Interviewer: The target is acyl carrier protein from Kordia: MNNNQNLLKEKIAKVLTEVLSRNVQPNELTNEVDLINEIGLNSLQFLEFILEVENEFDIEIDVGNLDLRYFKKYMYLEKFISECIAEK

The starting antibody Fv, numbered sequentially along each chain, is: VH: EVQLVQSGPEVKKPGASIKVSCRASGYPSRGILLTWVRQAPGQGLEWMGWIFLQKSITNSAQKFQGRVTMTTDTSTSTAYMEVRSLRSDDTAVYYCARLGLGNSARYSPDYWGQGTLVTVSS VL: DIVMTQSPLSLPVTLGQPASISCRSSRGLPEGRRSYSLNWFQQRPGQSPRRLIHNISSRESGVPDRFSGSGSRTDFTLKISRVEAEDVGVYYCMQRKGLRVTFGQGTKVEIK

A model of the two together, with the target as the first chain:
Amino acid sequence: MNNNQNLLKEKIAKVLTEVLSRNVQPNELTNEVDLINEIGLNSLQFLEFILEVENEFDIEIDVGNLDLRYFKKYMYLEKFISECIAEK
Amino acid sequence: EVQLVQSGPEVKKPGASIKVSCRASGYPSRGILLTWVRQAPGQGLEWMGWIFLQKSITNSAQKFQGRVTMTTDTSTSTAYMEVRSLRSDDTAVYYCARLGLGNSARYSPDYWGQGTLVTVSS
Amino acid sequence: DIVMTQSPLSLPVTLGQPASISCRSSRGLPEGRRSYSLNWFQQRPGQSPRRLIHNISSRESGVPDRFSGSGSRTDFTLKISRVEAEDVGVYYCMQRKGLRVTFGQGTKVEIK
């Protein structure tokens, strides 16, 4: 895992911790982990998470076209966020 | 250009319900986040909640939970806000407004509907 | 919940003179956080509100440069350097946290 991916995961875990009001460690975010059913984002927290990701990474996310399937595996979410950062 | 067109004024009796509509048109490139704000006669602006039109996700301010239902019709790009068990102090102009999606002014109301006057009288 | 307190609530002004409106937040705004912002709105008689200033000091397009915003943490100010007749109306500060907004009570500006 390179330094950029490690930093990205740490920041995502930080945002999840804030949104869920429970400690989420970076090592919980394995590539296959389901953010909805295993980490526990519900539909309201989902939008709060996106808003805090926009804040953390200083990016805009097109929430109208956001695919909830990206939350079924952490690797999908990480790729999506990385693409939003690169488009910045 | 983005336009928000609301339903017309209504007169209701206490205990009734009102459903205000807000139809969004124009260029919705990033989805439509709407907020509902009311203004009693001679009074200030009071936030009621928000609605994410495309995902049918809503949140009401705590004061209105239990009495307010927000719904959507994505096929017509229309948001609805229903207030049940109306009281005389629910008399107000009800506004929908779009929460902006630009970086510098993100999630602040930038386009407002014309307002819907709801009068609750016996 | 955050409370936004404006003063004065009524502000009679003489044409061409400066006007100043204060907005105080019950909680400090975190500096540099995109999830928080302080905004000013103008509502002319019989009209819907319009956003005047976002992020404390950033004027909206079409807003004259006689309007300026300033402040930090808990204390914010809207200034009109020279009041004109079209400036009559009610001015609201608004704090945004995420998608939640809180308005001040409003300041009614009128020509005396």

Designer: Every structure and effect here is a prediction, and none rests on binding measurements.

Interviewer: The first design has alanine in place of heavy Gly31, arginine in place of heavy Asn103 and leucine in place of light Glu31. What happens?

Designer: It is expected to be a stronger binder, and becomes the parent. In CDR-H3, Arg103 turns a hydrogen bond with the target's Glu60 into a salt bridge. Heavy Ala31 adds a methyl group against the target's Val63, while light 31 has no lasting contact either way. Their separate contributions are unknown.

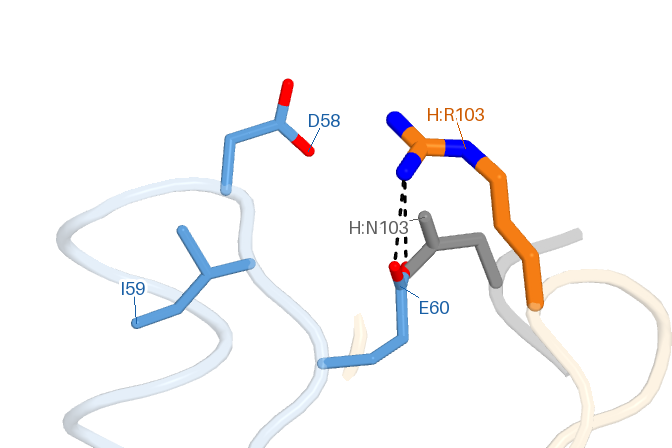
Arginine in place of heavy Asn103 near target Asp58, Ile59 and Glu60, with the old side chain gray, the new orange and the target blue. The close-ups each come from a single predicted structure, whose polar contacts are dashed; the text counts only contacts that most of the models share.

Interviewer: What about glutamine in place of heavy Phe52 and phenylalanine in place of heavy Lys55?

Designer: Predicted binding is far weaker, and no reliable pose emerges. In the parent's CDR-H2, Phe52 lies against the target's Leu47 and Val63, and Lys55 hydrogen-bonds to the backbone of its Leu66. Polar glutamine may suit that greasy patch poorly, but either replacement could be responsible.

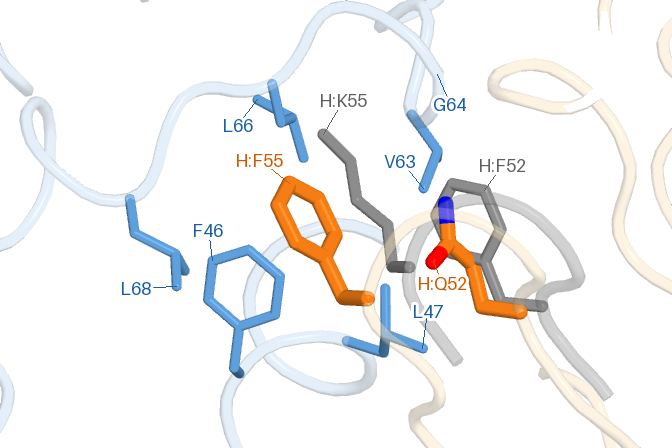
Glutamine and phenylalanine at heavy 52 and 55, with target Phe46, Leu47, Val63 and Leu66.

Interviewer: And leucine in place of heavy Phe52, with glycine in place of light Leu99?

Designer: It should bind about as well as the parent, which stays. Leu52 keeps the target's Val63, while Gly99 gives up most of the packing on its Leu47 and Leu51. Heavy Leu33 and Ile57 gain hydrophobic contacts, perhaps compensating.

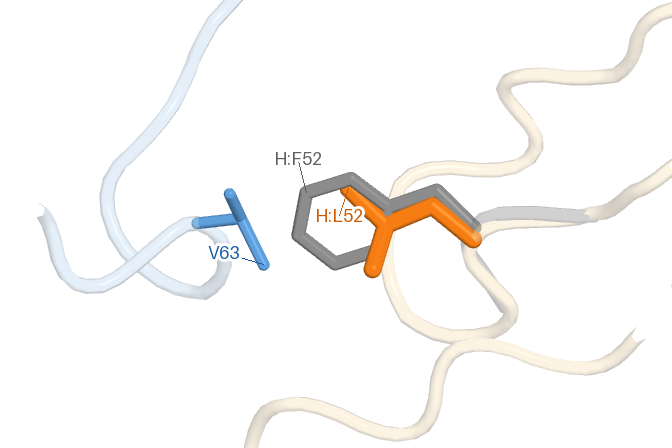
Leucine in place of heavy Phe52 beside target Val63, with the parent overlaid on the new pose.

Interviewer: Suppose we take phenylalanine in place of heavy Asn59, leucine in place of light Arg34 and arginine in place of light Leu99?

Designer: A much weaker binder is expected, with no dependable pose. Asn59 only grazed the target, but Arg34, in CDR-L1, formed salt bridges with its Asp58 and Glu60. Removing that charge and introducing one beside the target's Leu47 and Leu51 could both hurt.

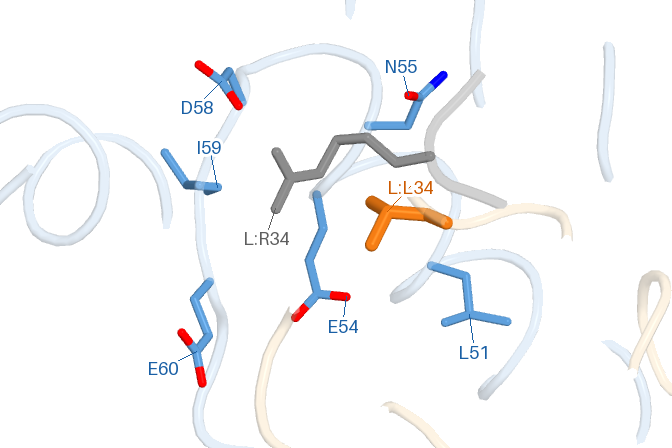
Leucine in place of light Arg34, with target Asn55, Asp58 and Glu60.

Interviewer: Next comes leucine in place of heavy Phe52, glycine in place of heavy Arg106 and serine in place of light Arg33.

Designer: This is predicted to bind more weakly. Leu52 preserves the hydrophobic packing, so I suspect the lost arginines: Arg106 paired with the target's Glu54 and hydrogen-bonded to its Ile61 backbone, and Arg33 paired with its Glu52. The pose shifts, also separating heavy Arg103 from target Glu60.

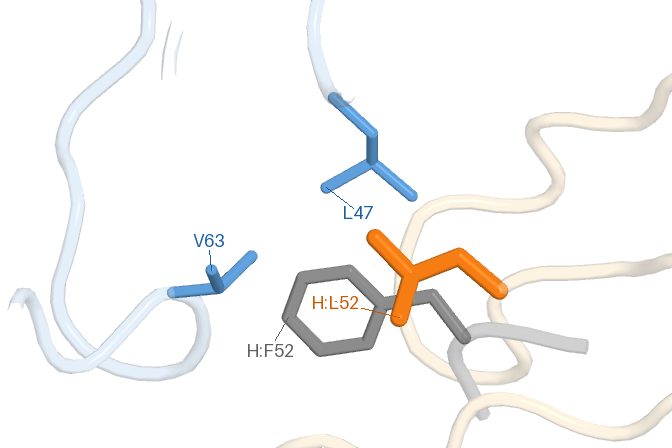
Leucine in place of heavy Phe52, with target Leu47 and Val63.

Interviewer: How does tyrosine in place of heavy Arg106 fare, with methionine in place of heavy Tyr107?

Designer: It is expected to be a far weaker binder, and its placement is uncertain. Both originals engage the target's Glu54, Arg106 by charge and Tyr107 by a hydrogen bond, while the tyrosine also covers target Leu51. The new pair probably cannot satisfy that carboxylate as well.

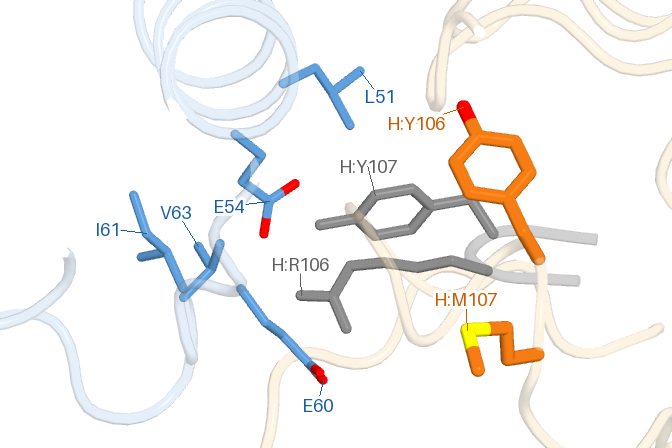
Tyrosine and methionine at heavy 106 and 107, with target Leu51, Glu54 and Glu60.

Interviewer: And leucine in place of heavy Tyr107, with tyrosine in place of light Arg34?

Designer: The prediction is much weaker binding, again without a trustworthy pose. Leucine has no hydroxyl for the target's Glu54, and tyrosine no positive charge for its Asp58 and Glu60. Either loss might matter.

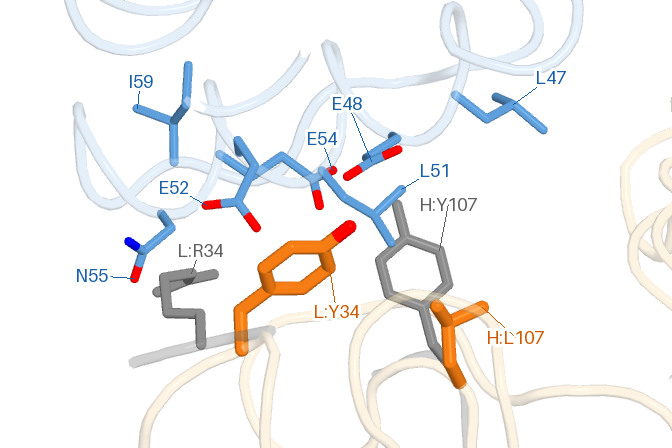
Leucine at heavy 107 and tyrosine at light 34, overlaid on the parent's pose, with target Leu51, Glu54 and Asn55.

Interviewer: What follows from leucine in place of heavy Trp50 and histidine in place of heavy Arg106?

Designer: A weaker binder is expected. Leu50 hardly reaches the target's Leu47, where the large tryptophan ring rested. His106, shorter than arginine and mostly neutral, keeps none of the contacts with target Glu54, Glu60 and Ile61.

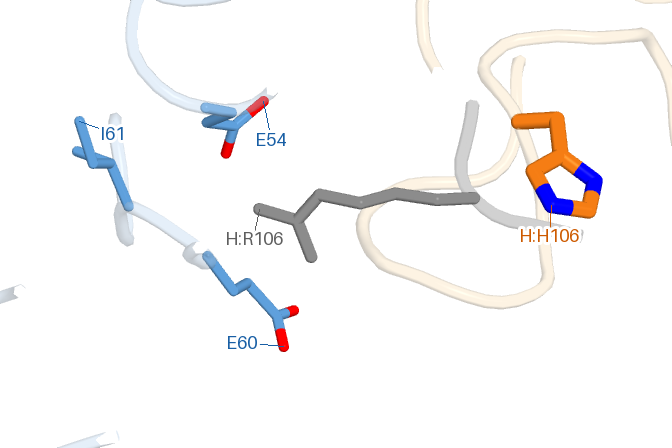
Histidine in place of heavy Arg106, with target Glu54, Glu60 and Ile61.

Interviewer: Now take arginine in place of heavy Tyr107, lysine in place of light Arg34 and valine in place of light Leu99.

Designer: The design is predicted to bind more weakly. Arg107 gains a salt bridge to the target's Glu54, but the pose moves and heavy Arg106 loses its own. Lys34 retains only the backbone hydrogen bond to target Asn55, and Val99 loses target Leu51. Positive charge alone seems insufficient without the right geometry.

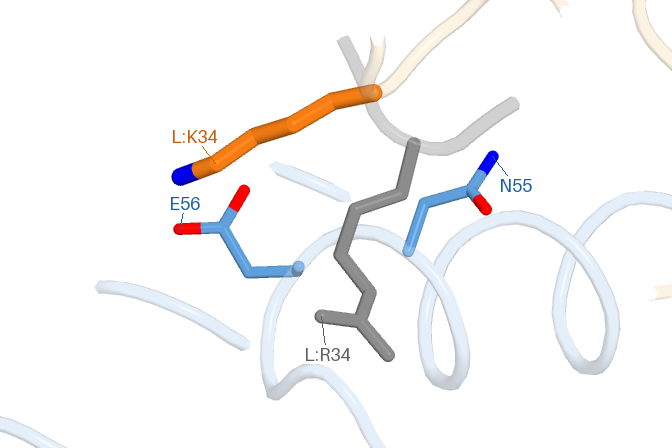
Lysine in place of light Arg34 near target Asn55 and Glu56, with the parent overlaid on the new pose.

Interviewer: What of leucine in place of heavy Phe52 with histidine in place of light Arg33?

Designer: Expected binding is essentially unchanged, so the parent stays. Leu52 still meets the target's Leu47 and Val63, suggesting that an aromatic ring is optional there. His33 exchanges the salt bridge with target Glu52 for a hydrogen bond and packing with target Asn55.

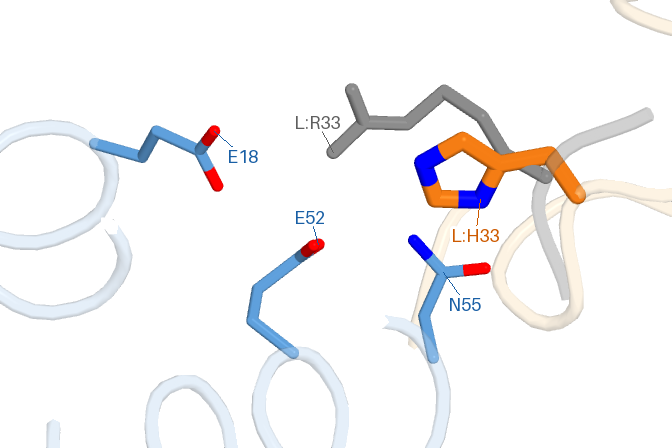
Histidine in place of light Arg33, with target Glu52 and Asn55.

Interviewer: And histidine in place of heavy Arg103, with asparagine in place of light Ser35?

Designer: This is predicted to bind more tightly and becomes the parent. His103 hydrogen-bonds to the target's Glu60, whose salt bridge passes to heavy Arg106. Where serine only brushed the target, Asn35 hydrogen-bonds to its Glu52 and rests against its Asn55, although light Arg33 loses its salt bridge. The polar partners may simply be better distributed.

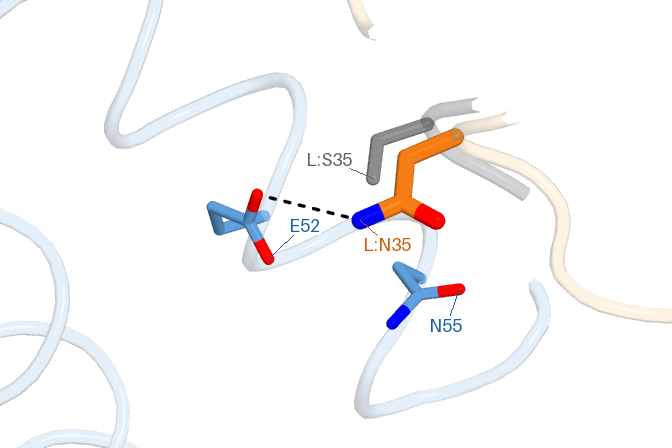
Asparagine in place of light Ser35, with target Glu52 and Asn55.

Interviewer: How about tryptophan in place of heavy Lys55 and leucine in place of heavy Tyr107?

Designer: It is expected to be a much weaker binder. Trp55 trades a backbone hydrogen bond for packing on the target's Phe46, Leu66 and Leu68. Leu107 keeps target Leu51 but loses Glu54. Given the earlier replacements of Tyr107, I suspect that loss, though tryptophan's bulk could contribute.

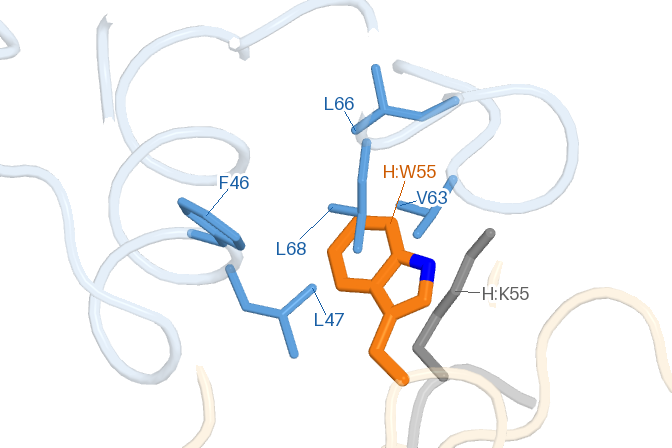
Tryptophan in place of heavy Lys55, with target Phe46, Leu66 and Leu68.

Interviewer: Consider threonine in place of heavy Phe52 and lysine in place of light Arg34.

Designer: Far weaker binding is predicted, with no convincing pose. Threonine offers less hydrophobic surface to the target's Leu47 and Val63. Lysine keeps the charge but lacks arginine's broad guanidinium group, which may be needed to span target Asp58 and Glu60.

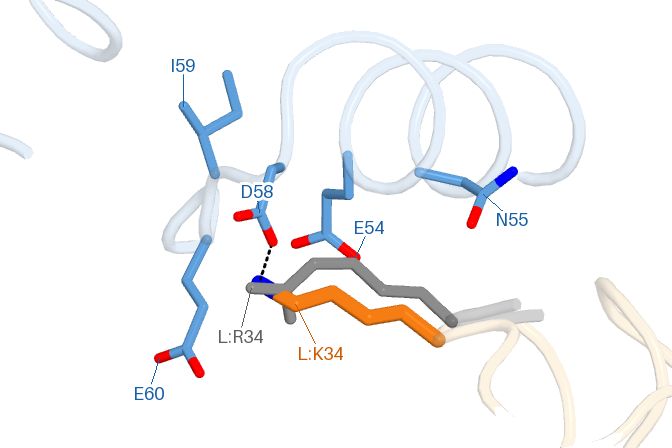
Lysine in place of light Arg34, with target Asn55, Asp58 and Glu60.

Interviewer: What happens with lysine in place of heavy Arg30, leucine in place of light Asn35 and isoleucine in place of light Leu99?

Designer: The result is expected to be a weaker binder. Lys30 loses the salt bridge to the target's Asp62, Leu35 cannot hydrogen-bond to its Glu52, and Ile99 holds its Leu47 but not Leu51. Heavy Tyr107 also lets go of target Glu54, so several losses may add up.

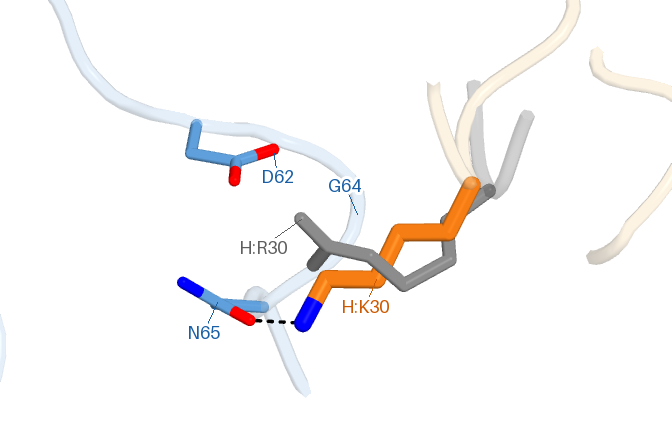
Lysine in place of heavy Arg30, with target Asp62, Gly64 and Asn65.

Interviewer: And threonine in place of heavy Lys55, with glutamine in place of heavy Tyr107?

Designer: It is predicted to bind far more weakly. Neither new residue holds a stable contact, so the links to the target's Leu66, Leu51 and Glu54 go, and heavy His103 leaves target Glu60. Polarity alone apparently cannot stand in for tyrosine.

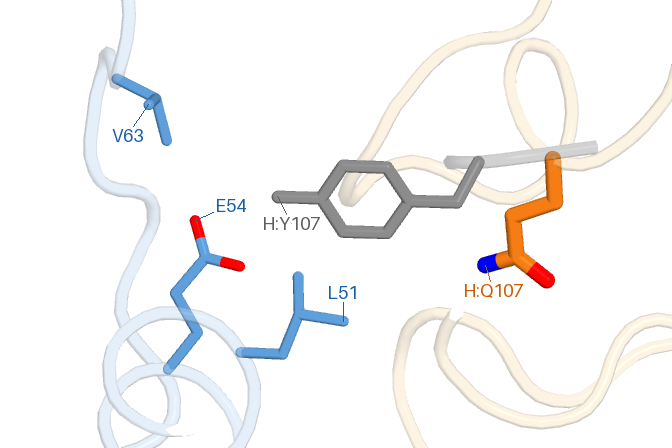
Glutamine in place of heavy Tyr107, with target Leu51, Glu54 and Val63.

Interviewer: What about phenylalanine in place of heavy Lys55 and arginine in place of light Gly98?

Designer: A stronger binder is expected, and both replacements are kept. Phe55 gives up the backbone hydrogen bond to nestle against the target's Phe46, Leu66 and Leu68. In CDR-L3, where glycine barely met the target, Arg98 forms salt bridges with its Glu48 and Glu52. Either could drive the gain, and the earlier setback with Phe55 now points more toward its companion, heavy Gln52.

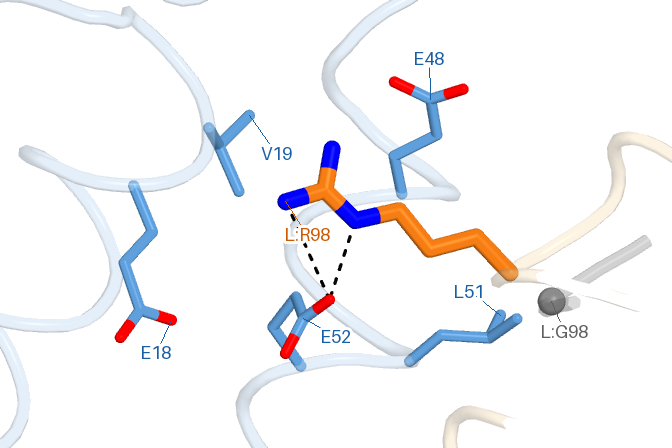
Arginine in place of light Gly98, with target Glu48, Leu51 and Glu52.

Interviewer: Which design is best overall?

Designer: This last one, carrying heavy Ala31, Phe55 and His103 and light Leu31, Asn35 and Arg98. It is predicted to bind far more tightly than the starting antibody, with moderate confidence in the interface. Its sequence is: VH: EVQLVQSGPEVKKPGASIKVSCRASGYPSRAILLTWVRQAPGQGLEWMGWIFLQFSITNSAQKFQGRVTMTTDTSTSTAYMEVRSLRSDDTAVYYCARLGLGHSARYSPDYWGQGTLVTVSS VL: DIVMTQSPLSLPVTLGQPASISCRSSRGLPLGRRNYSLNWFQQRPGQSPRRLIHNISSRESGVPDRFSGSGSRTDFTLKISRVEAEDVGVYYCMQRKRLRVTFGQGTKVEIK

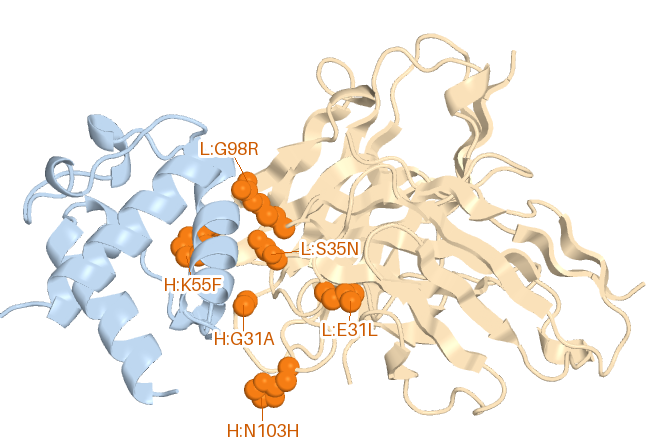
The final complex, with the target pale blue, the binder pale orange and side chains that differ from the start as orange spheres.

Interviewer: What does this target want from a binder?

Designer: The predictions favor hydrophobic cover for its nonpolar patch: heavy Trp50 and light Leu99 on target Leu47, phenylalanine or leucine at heavy 52 reaching target Val63, and heavy Phe55 against target Phe46, Leu66 and Leu68.

For the acidic surface alongside, they favor arginines at heavy 106 for target Glu54 and Glu60, light 34 for target Asp58 and Glu60, and light 98 for target Glu48 and Glu52, supported by hydrogen bonds from heavy His103 and light Asn35. Heavy Tyr107 joins the two surfaces, touching target Leu51 and Glu54.

They argue against polar residues at heavy 52 and against replacing heavy Arg106, heavy Tyr107 or light Arg34, even with lysine at the last. Since replacements always come in groups here, each preference remains an inference.